# Shaping a nanobody against an Anabaena ATPase

The target, an ATPase from Anabaena sp. FACHB-1237 (possibly a single domain): MDNLLSQVKAESSAINSVNIGNISIFGGADKSYESDPLMDNLLSQVKGDIAKKEAEEELRKQAEIAREKQRQAEIKAQELVKLEKQAQEWLKKLDPLSTEGLWFEGFARNYPSKLAAAIDYLNDN

The starting nanobody: QVQLVESGGGLVQAGGSLRLSCAASERISSFKSVGWFRQAPGKEREFVAAIYGPNDYTDYADSVKGRFTISRDNNKNTISLQMNSLKPEDTAVYYCAASRRIPPFYSGEGVEHWGQGTQVTVSS

A model of the two together, with the target as the first chain:
């Protein structure tokens, strides 16, 4: 069986079988010698198997991309929660009359909240 | 390595104007804070002006408020300091400064990158 498939593939190349940009998938009279209906069936099955393999590989690639995307989103969410806790604690300890406290009051004016400003201020990234 | 190069310094009479420019070897949008410091002979380096964070909060030393304007141009990749109504007390070497964090620049302690400086001399 594997030898037949190899032979069919070699003969398909000799009769200039389908290229990728051609949607007319082997309008058989154009590219075949019309000599063997069994050959045409085997050629069609081989091309279908190749297309299925390529589709399966693409699905695996898309699944891996999606999984990595979710992992990165989870890491970012955990970092934000940690940073929010740090900002809340820092704000409780901040002396509003210190040099840093007076500067922070001005900096925070452009934020919707002091917590949002503290998050950006403390973010090392 | 990040390099900051100042230009636009020189000699000017009191009451005059100068525009300093600072070019960066990386995109200035990658810095969360940019600013200017200056150092007169025999004195410590002091804060002049800064732009902080994504909301572009600008801050100025009291001695330059109303006379100096800091700006940045992401398209030209430059940081500028427009200096108007110059006084002899403004005579100093002016340094461009940048950081990827948002430090309070009032002491220079959080600055990650310094320029080489440009001399500004204001004569009476």
């Amino acid at each position: 069986m594997d030898n037949l498939l190899s032979q069919v593939k070699a003969e398909s190349s000799a009769i200039n079988s389908v290229n990728i940009g051609n949607i007319s998938i082997f309008g058989g009279a154009d590219k075949s010698y019309e000599s063997d209906p069994l050959m045409d069936n085997l050629l069609s099955q081989v091309k279908g198997d190749i297309a299925k393999k390529e589709a399966e590989e693409e699905l695996r690639k898309q699944a891996e991309i999606a999984r990595e995307k979710q992992r990165q989103a989870e890491i970012k969410a955990q970092e934000l929660v940690k940073l929010e806790k740090q900002a809340q604690e820092w704000l409780k300890k901040l002396d509003p009359l210190s040099t840093e406290g007076l500067w922070f009051e001005g900096f925070a004016r452009n934020y919707p909240s002091k917590l949002a400003a503290a998050i950006d201020y403390l973010n090392d990234n | 390595q990040v390099q900051l190069v100042e230009s636009g310094g020189g000699l000017v009479q009191a009451g005059g104007s100068l525009r300093l420019s600072c070019a960066a070897s990386e995109r200035i949008s990658s810095f969360k804070s940019v600013g200017w410091f200056r150092q007169a002979p025999g004195k410590e380096r002091e804060f002049v002006a800064a732009i902080y964070g994504p909301n572009d909060y600008t801050d100025y030393a009291d001695s330059v408020k109303g006379r100096f304007t800091i700006s940045r141009d992401n398209n030209k990749n430059t940081i500028s300091l427009q200096m108007n109504s110059l006084k002899p007390e403004d005579t100093a070497v002016y340094y461009c400064a940048a950081s990827r964090r948002i430090p309070p620049f009032y002491s220079g302690e959080g600055v990650e990158h310094w320029g080489q400086g440009t001399q500004v001399t204001v004569s009476s």

The site combines a helical surface, bearing target W103, F107 and Y121, with an acidic tail that ends in D124 and N125. The nanobody meets it mainly through its CDR2 and CDR3 loops. Numbering runs sequentially along each chain, not by an antibody scheme.

Every structure and verdict here comes from computer prediction, with nothing measured at the bench. Each round makes swaps in the best design so far, the incumbent.

## The aromatic patch and the tail

Problem: What does Y52M do in CDR2?

Solution: It is predicted to weaken binding sharply. Binder Y52 rests against target W103 and F107, while the methionine variant has no reliable placement. A flexible chain may be a poor substitute for a flat ring here.

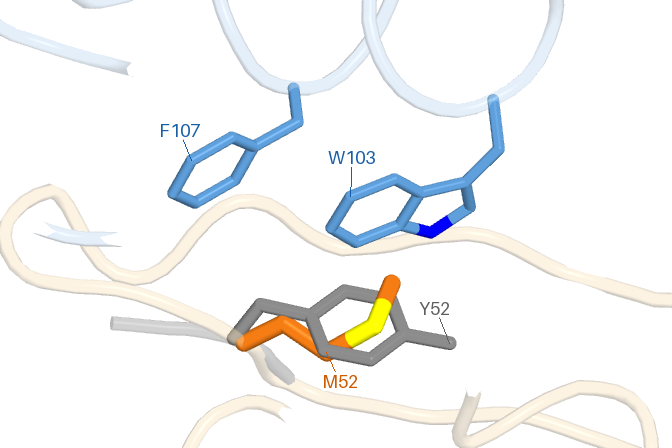
Y52M overlaid on the earlier pose near target W103 and F107, with the old side chain gray, the new one orange and target residues blue. Each close-up shows one of several predicted models, with close polar atoms joined by dashes; some don't hold up in repeat predictions, and the text doesn't count them.

Problem: How does P104Y fare in CDR3?

Solution: The swap is predicted to weaken binding. The proline lies against target W103 and Y121, but the variant's position is too uncertain to show what tyrosine does instead.

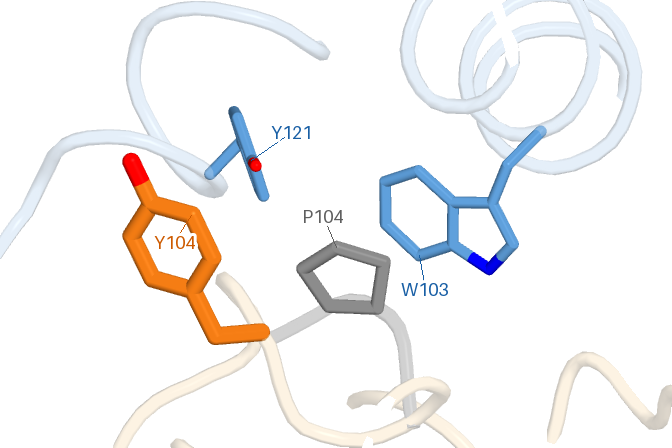
P104Y overlaid on the earlier pose, with target W103 and Y121.

Problem: What about P103W, one position earlier?

Solution: This is predicted to strengthen binding, and becomes the incumbent. Where proline only grazed target Y121, the larger tryptophan packs against N125. Binder K32 trades its hydrogen bond to the N125 backbone for a salt bridge with target D124, and binder N55 adds a hydrogen bond to target N110. The gain may therefore be partly indirect.

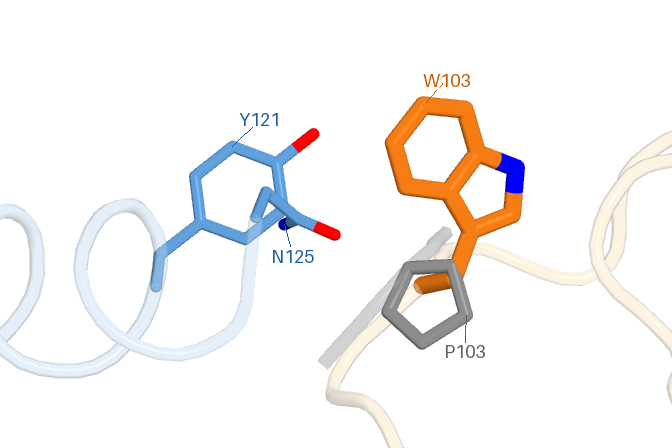
P103W with target Y121 and N125.

Problem: What follows from K32R+Y52F+G53V+P104I?

Solution: Binding is predicted to weaken greatly. The swaps alter the lysine paired with target D124, two residues touching target W103, and a glycine near target F107. With no dependable model of the complex, none can be singled out.

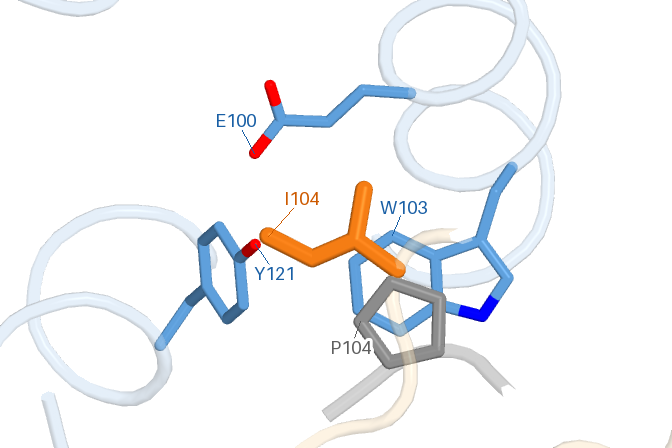
P104I overlaid on the earlier pose, with target E100, W103 and Y121.

## CDR2 and CDR3 along the helices

Problem: What happens when Y57F removes one hydroxyl?

Solution: It is predicted to weaken binding severely, leaving no trustworthy pose. Binder Y57 packs against target G106 and F107, which phenylalanine could also do, so the contacts do not explain the drop.

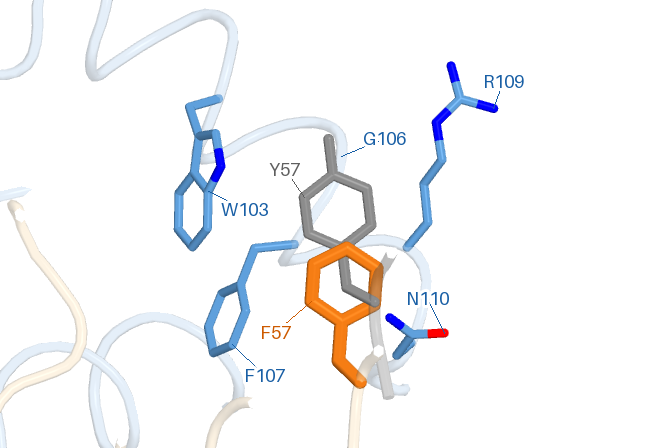
Y57F with target W103, G106, F107, R109 and N110.

Problem: How does P54I+T58L+W103P+Y106R compare?

Solution: The set is predicted to weaken binding. Binder I54 gains contact with target Y111 and D120, but position 103 lets go of N125. R106 loses the tyrosine's packing on target T99 and W103 and its hydrogen bond to the E100 backbone. The CDR3 losses plausibly outweigh the CDR2 gain.

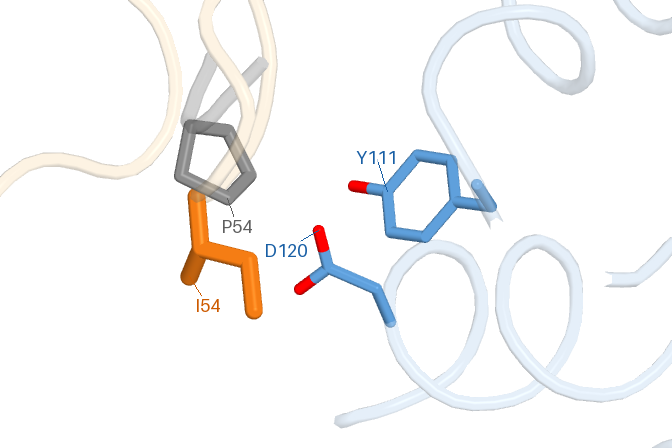
P54I with target Y111 and D120.

Problem: What does Y57F+T58L+R101Y+W103R do?

Solution: Together they are predicted to strengthen binding, and all four carry forward. Binder R103 forms a salt bridge with target D124 as K32 loses its own. F57 adds target W103 to its packing, Y101 stays against D124, and L58 makes no lasting contact. Arginine suits the acidic tail, though its share is not isolated. The effect of Y57F evidently depends on its company.

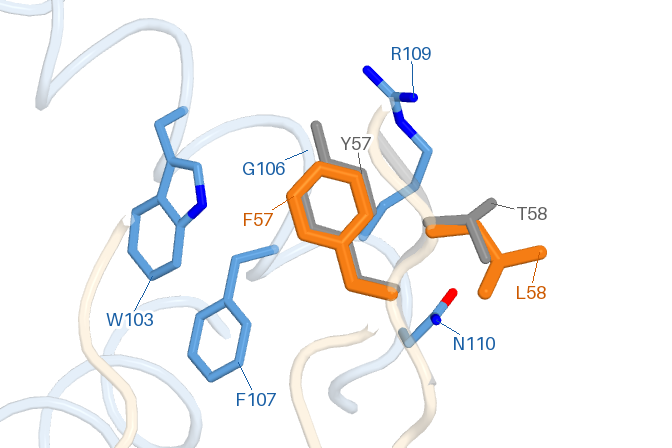
Y57F+T58L with target W103, G106, F107, R109 and N110.

Problem: And K32R+F57T+Y101R+P104Y?

Solution: This combination is predicted to strengthen binding, giving a new incumbent. Binder R32 hydrogen-bonds to target N123 and the N125 backbone, which lysine barely reached. The smaller T57 sits against target F107 and N110, and R101 keeps the D124 contact.

Binder Y104 gives up proline's aromatic neighbours to hydrogen-bond with target E100. R103 now pairs with E100 too, and bonds backbone to backbone with target Y121, while binder N55 loses its bonds to N110. This new polar network may explain why P104Y, unfavorable alone earlier, fits here.

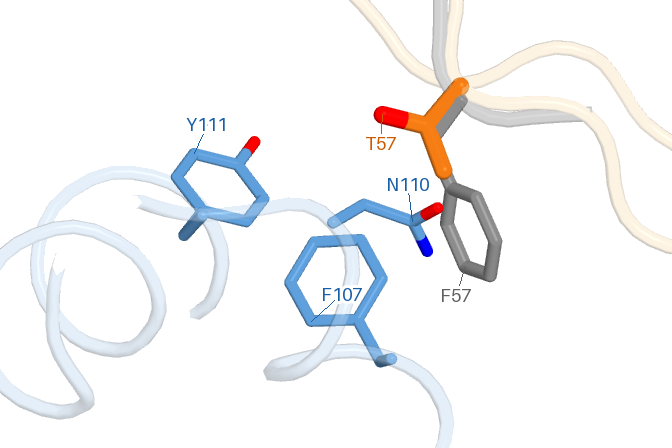
F57T with target F107, N110 and Y111, the old binder overlaid on the new pose.

## Around target E100 and W103

Problem: Where does P54I+T57Y+R103P+Y106R lead?

Solution: It is predicted to weaken binding considerably. The pose moves, and although binder I54 bonds to target D120 and Y57 packs on G106 and F107, R106 hardly reaches target W103. Proline at 103 has neither a charge nor a backbone NH, and the salt bridge and backbone bond vanish. Binder Y104 also leaves target E100.

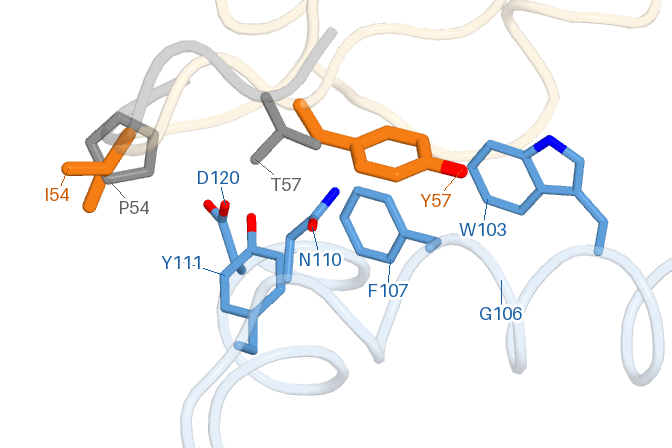
T57Y+P54I with target W103, G106, F107, N110, Y111 and D120.

Problem: What comes of D59S+I102V+Y104H+Y106F?

Solution: These swaps are predicted to weaken binding markedly. Binder V102 and F106 still pack on the aromatic patch, but S59 loses aspartate's hydrogen bond to target W103, and H104 touches E100 without bonding. Binder R32 exchanges its N123 bond for a salt bridge with target D120. Packing alone seems not to replace the lost hydrogen bonds.

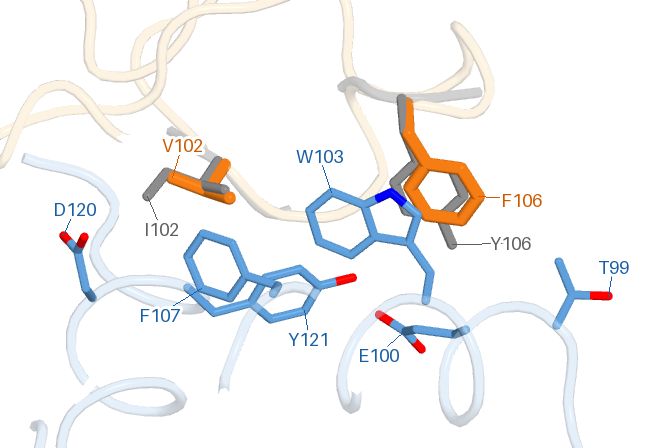
I102V+Y106F with target T99, E100, W103, F107, D120 and Y121.

Problem: What does Y106H do alone?

Solution: Predicted binding is essentially unchanged, so the incumbent stays. Histidine keeps the packing against target W103 and adds a hydrogen bond to it. Either polar ring appears to serve.

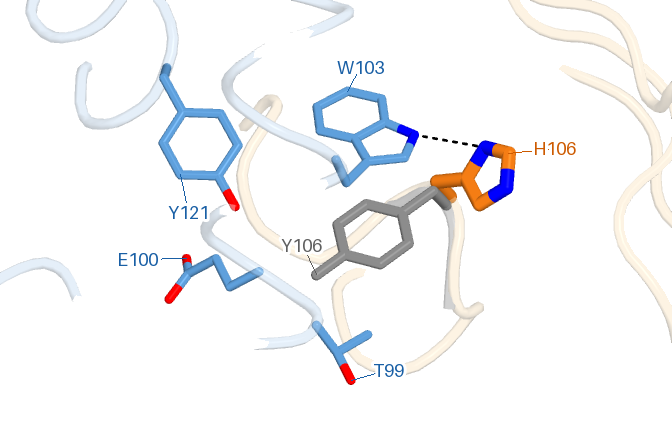
Y106H with target T99, E100, W103 and Y121.

Problem: How about N55K+T57Q+R103L+Y106M?

Solution: The set is predicted to weaken binding drastically, and yields no credible pose. Leucine cannot make binder R103's salt bridge with target E100, and methionine removes a ring from beside target W103. Either could matter, as could the CDR2 swaps.

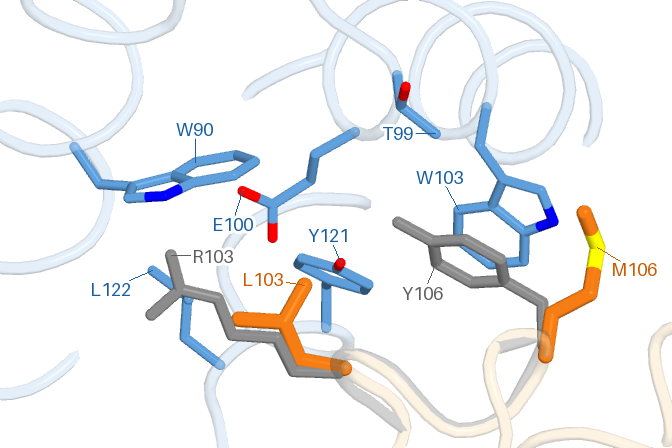
R103L+Y106M overlaid on the earlier pose, with target W90, T99, E100, W103, Y121 and L122.

## The core and its charged borders

Problem: What is the effect of Y52K+R101Y+Y104K+Y106L?

Solution: Binding is predicted to weaken steeply, with no clear docking position. Three binder tyrosines that met target W103, F107 and E100 disappear together. Lysine at 52 would bring a charge to the aromatic patch, probably a poor match.

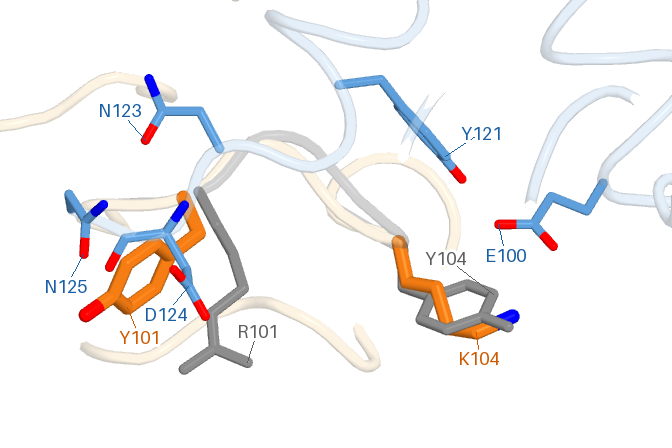
R101Y+Y104K overlaid on the earlier pose, with target E100, Y121, N123, D124 and N125.

Problem: How does G53W+R101L+I102V+Y106I turn out?

Solution: It is predicted to weaken binding substantially, and its placement is unresolved. Tryptophan may crowd the space near target Y111 and D120, while valine shortens binder I102, which spans target F107, D120 and Y121.

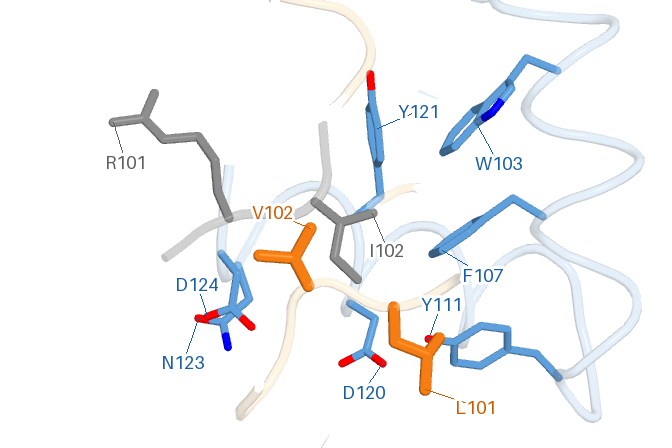
I102V+R101L with target W103, F107, Y111, D120, Y121, N123 and D124.

Problem: What if CDR3 takes R101V+R103M+Y104L+Y106M?

Solution: The loop is predicted to weaken binding heavily, with no convincing complex. Side chains that faced target D124 and E100 become nonpolar, presumably leaving those acids without partners.

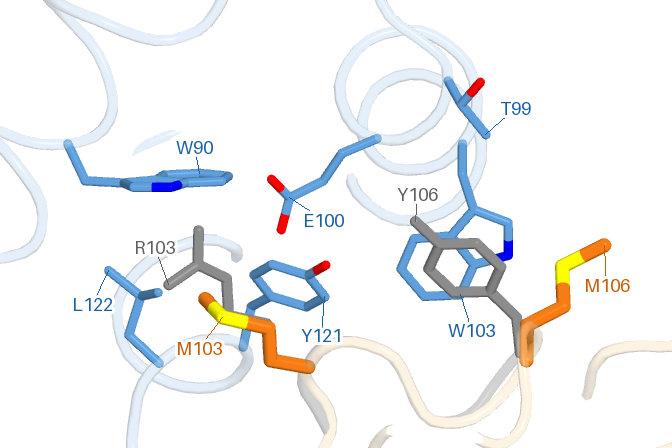
R103M+Y106M overlaid on the earlier pose, with target W90, T99, E100, W103, Y121 and L122.

Problem: And G53S+R103K+Y104K+Y106S?

Solution: This is predicted to weaken binding by a wide margin, again without a settled pose. Lysines offer positive charge where binder R103 and Y104 held target E100, but that does not suffice here. Side-chain shape may matter, or the lost ring at 106, or the replaced glycine.

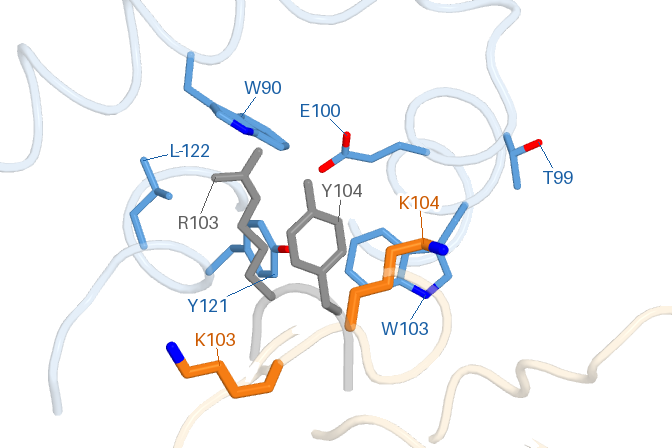
R103K+Y104K with target W90, T99, E100, W103, Y121 and L122.

Problem: What does Y52V do by itself?

Solution: It is predicted to weaken binding strongly. Valine keeps target F107 but loses W103, and binder R103 loses its backbone bond to target Y121. As with methionine, a ring spanning both aromatics seems hard to replace.

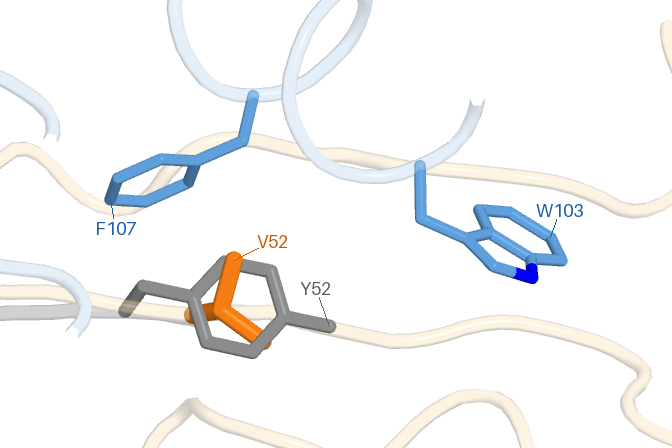
Y52V with target W103 and F107.

## What the target wants

The best design comes from round 8 and carries K32R+Y57T+T58L+P103R+P104Y. It is predicted to bind much more strongly than the start, with moderate confidence in its interface.

Its sequence: QVQLVESGGGLVQAGGSLRLSCAASERISSFRSVGWFRQAPGKEREFVAAIYGPNDTLDYADSVKGRFTISRDNNKNTISLQMNSLKPEDTAVYYCAASRRIRYFYSGEGVEHWGQGTQVTVSS

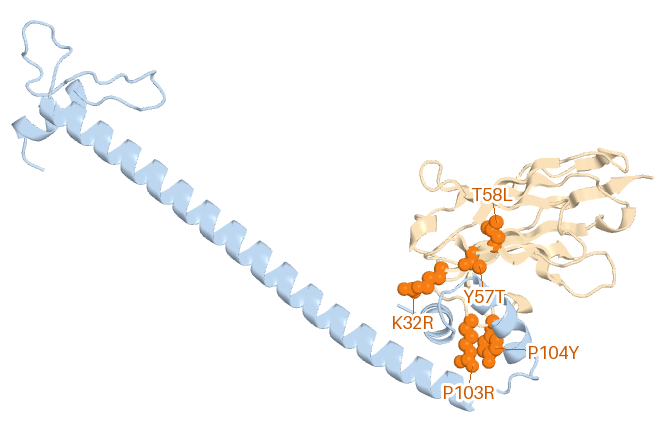
The final complex, target pale blue and binder pale orange, with side chains changed from the start as orange spheres.

The predictions favor a packed core with polar edges. Binder Y52 and I102 cover the aromatic patch of target W103, F107 and Y121, with tyrosine or histidine at 106, a small threonine at 57, and D59 hydrogen-bonding to W103. At the edges, binder R103 and Y104 hold target E100, while R32 and R101 meet the tail.

They disfavor replacing the ring at 52, putting proline back at 103, and making CDR3 nonpolar opposite the acids. Support is most direct at 52 and 106, where single swaps were tried on this design. Most other preferences come from grouped swaps, and positions 57 and 104 show how much the neighbours can matter.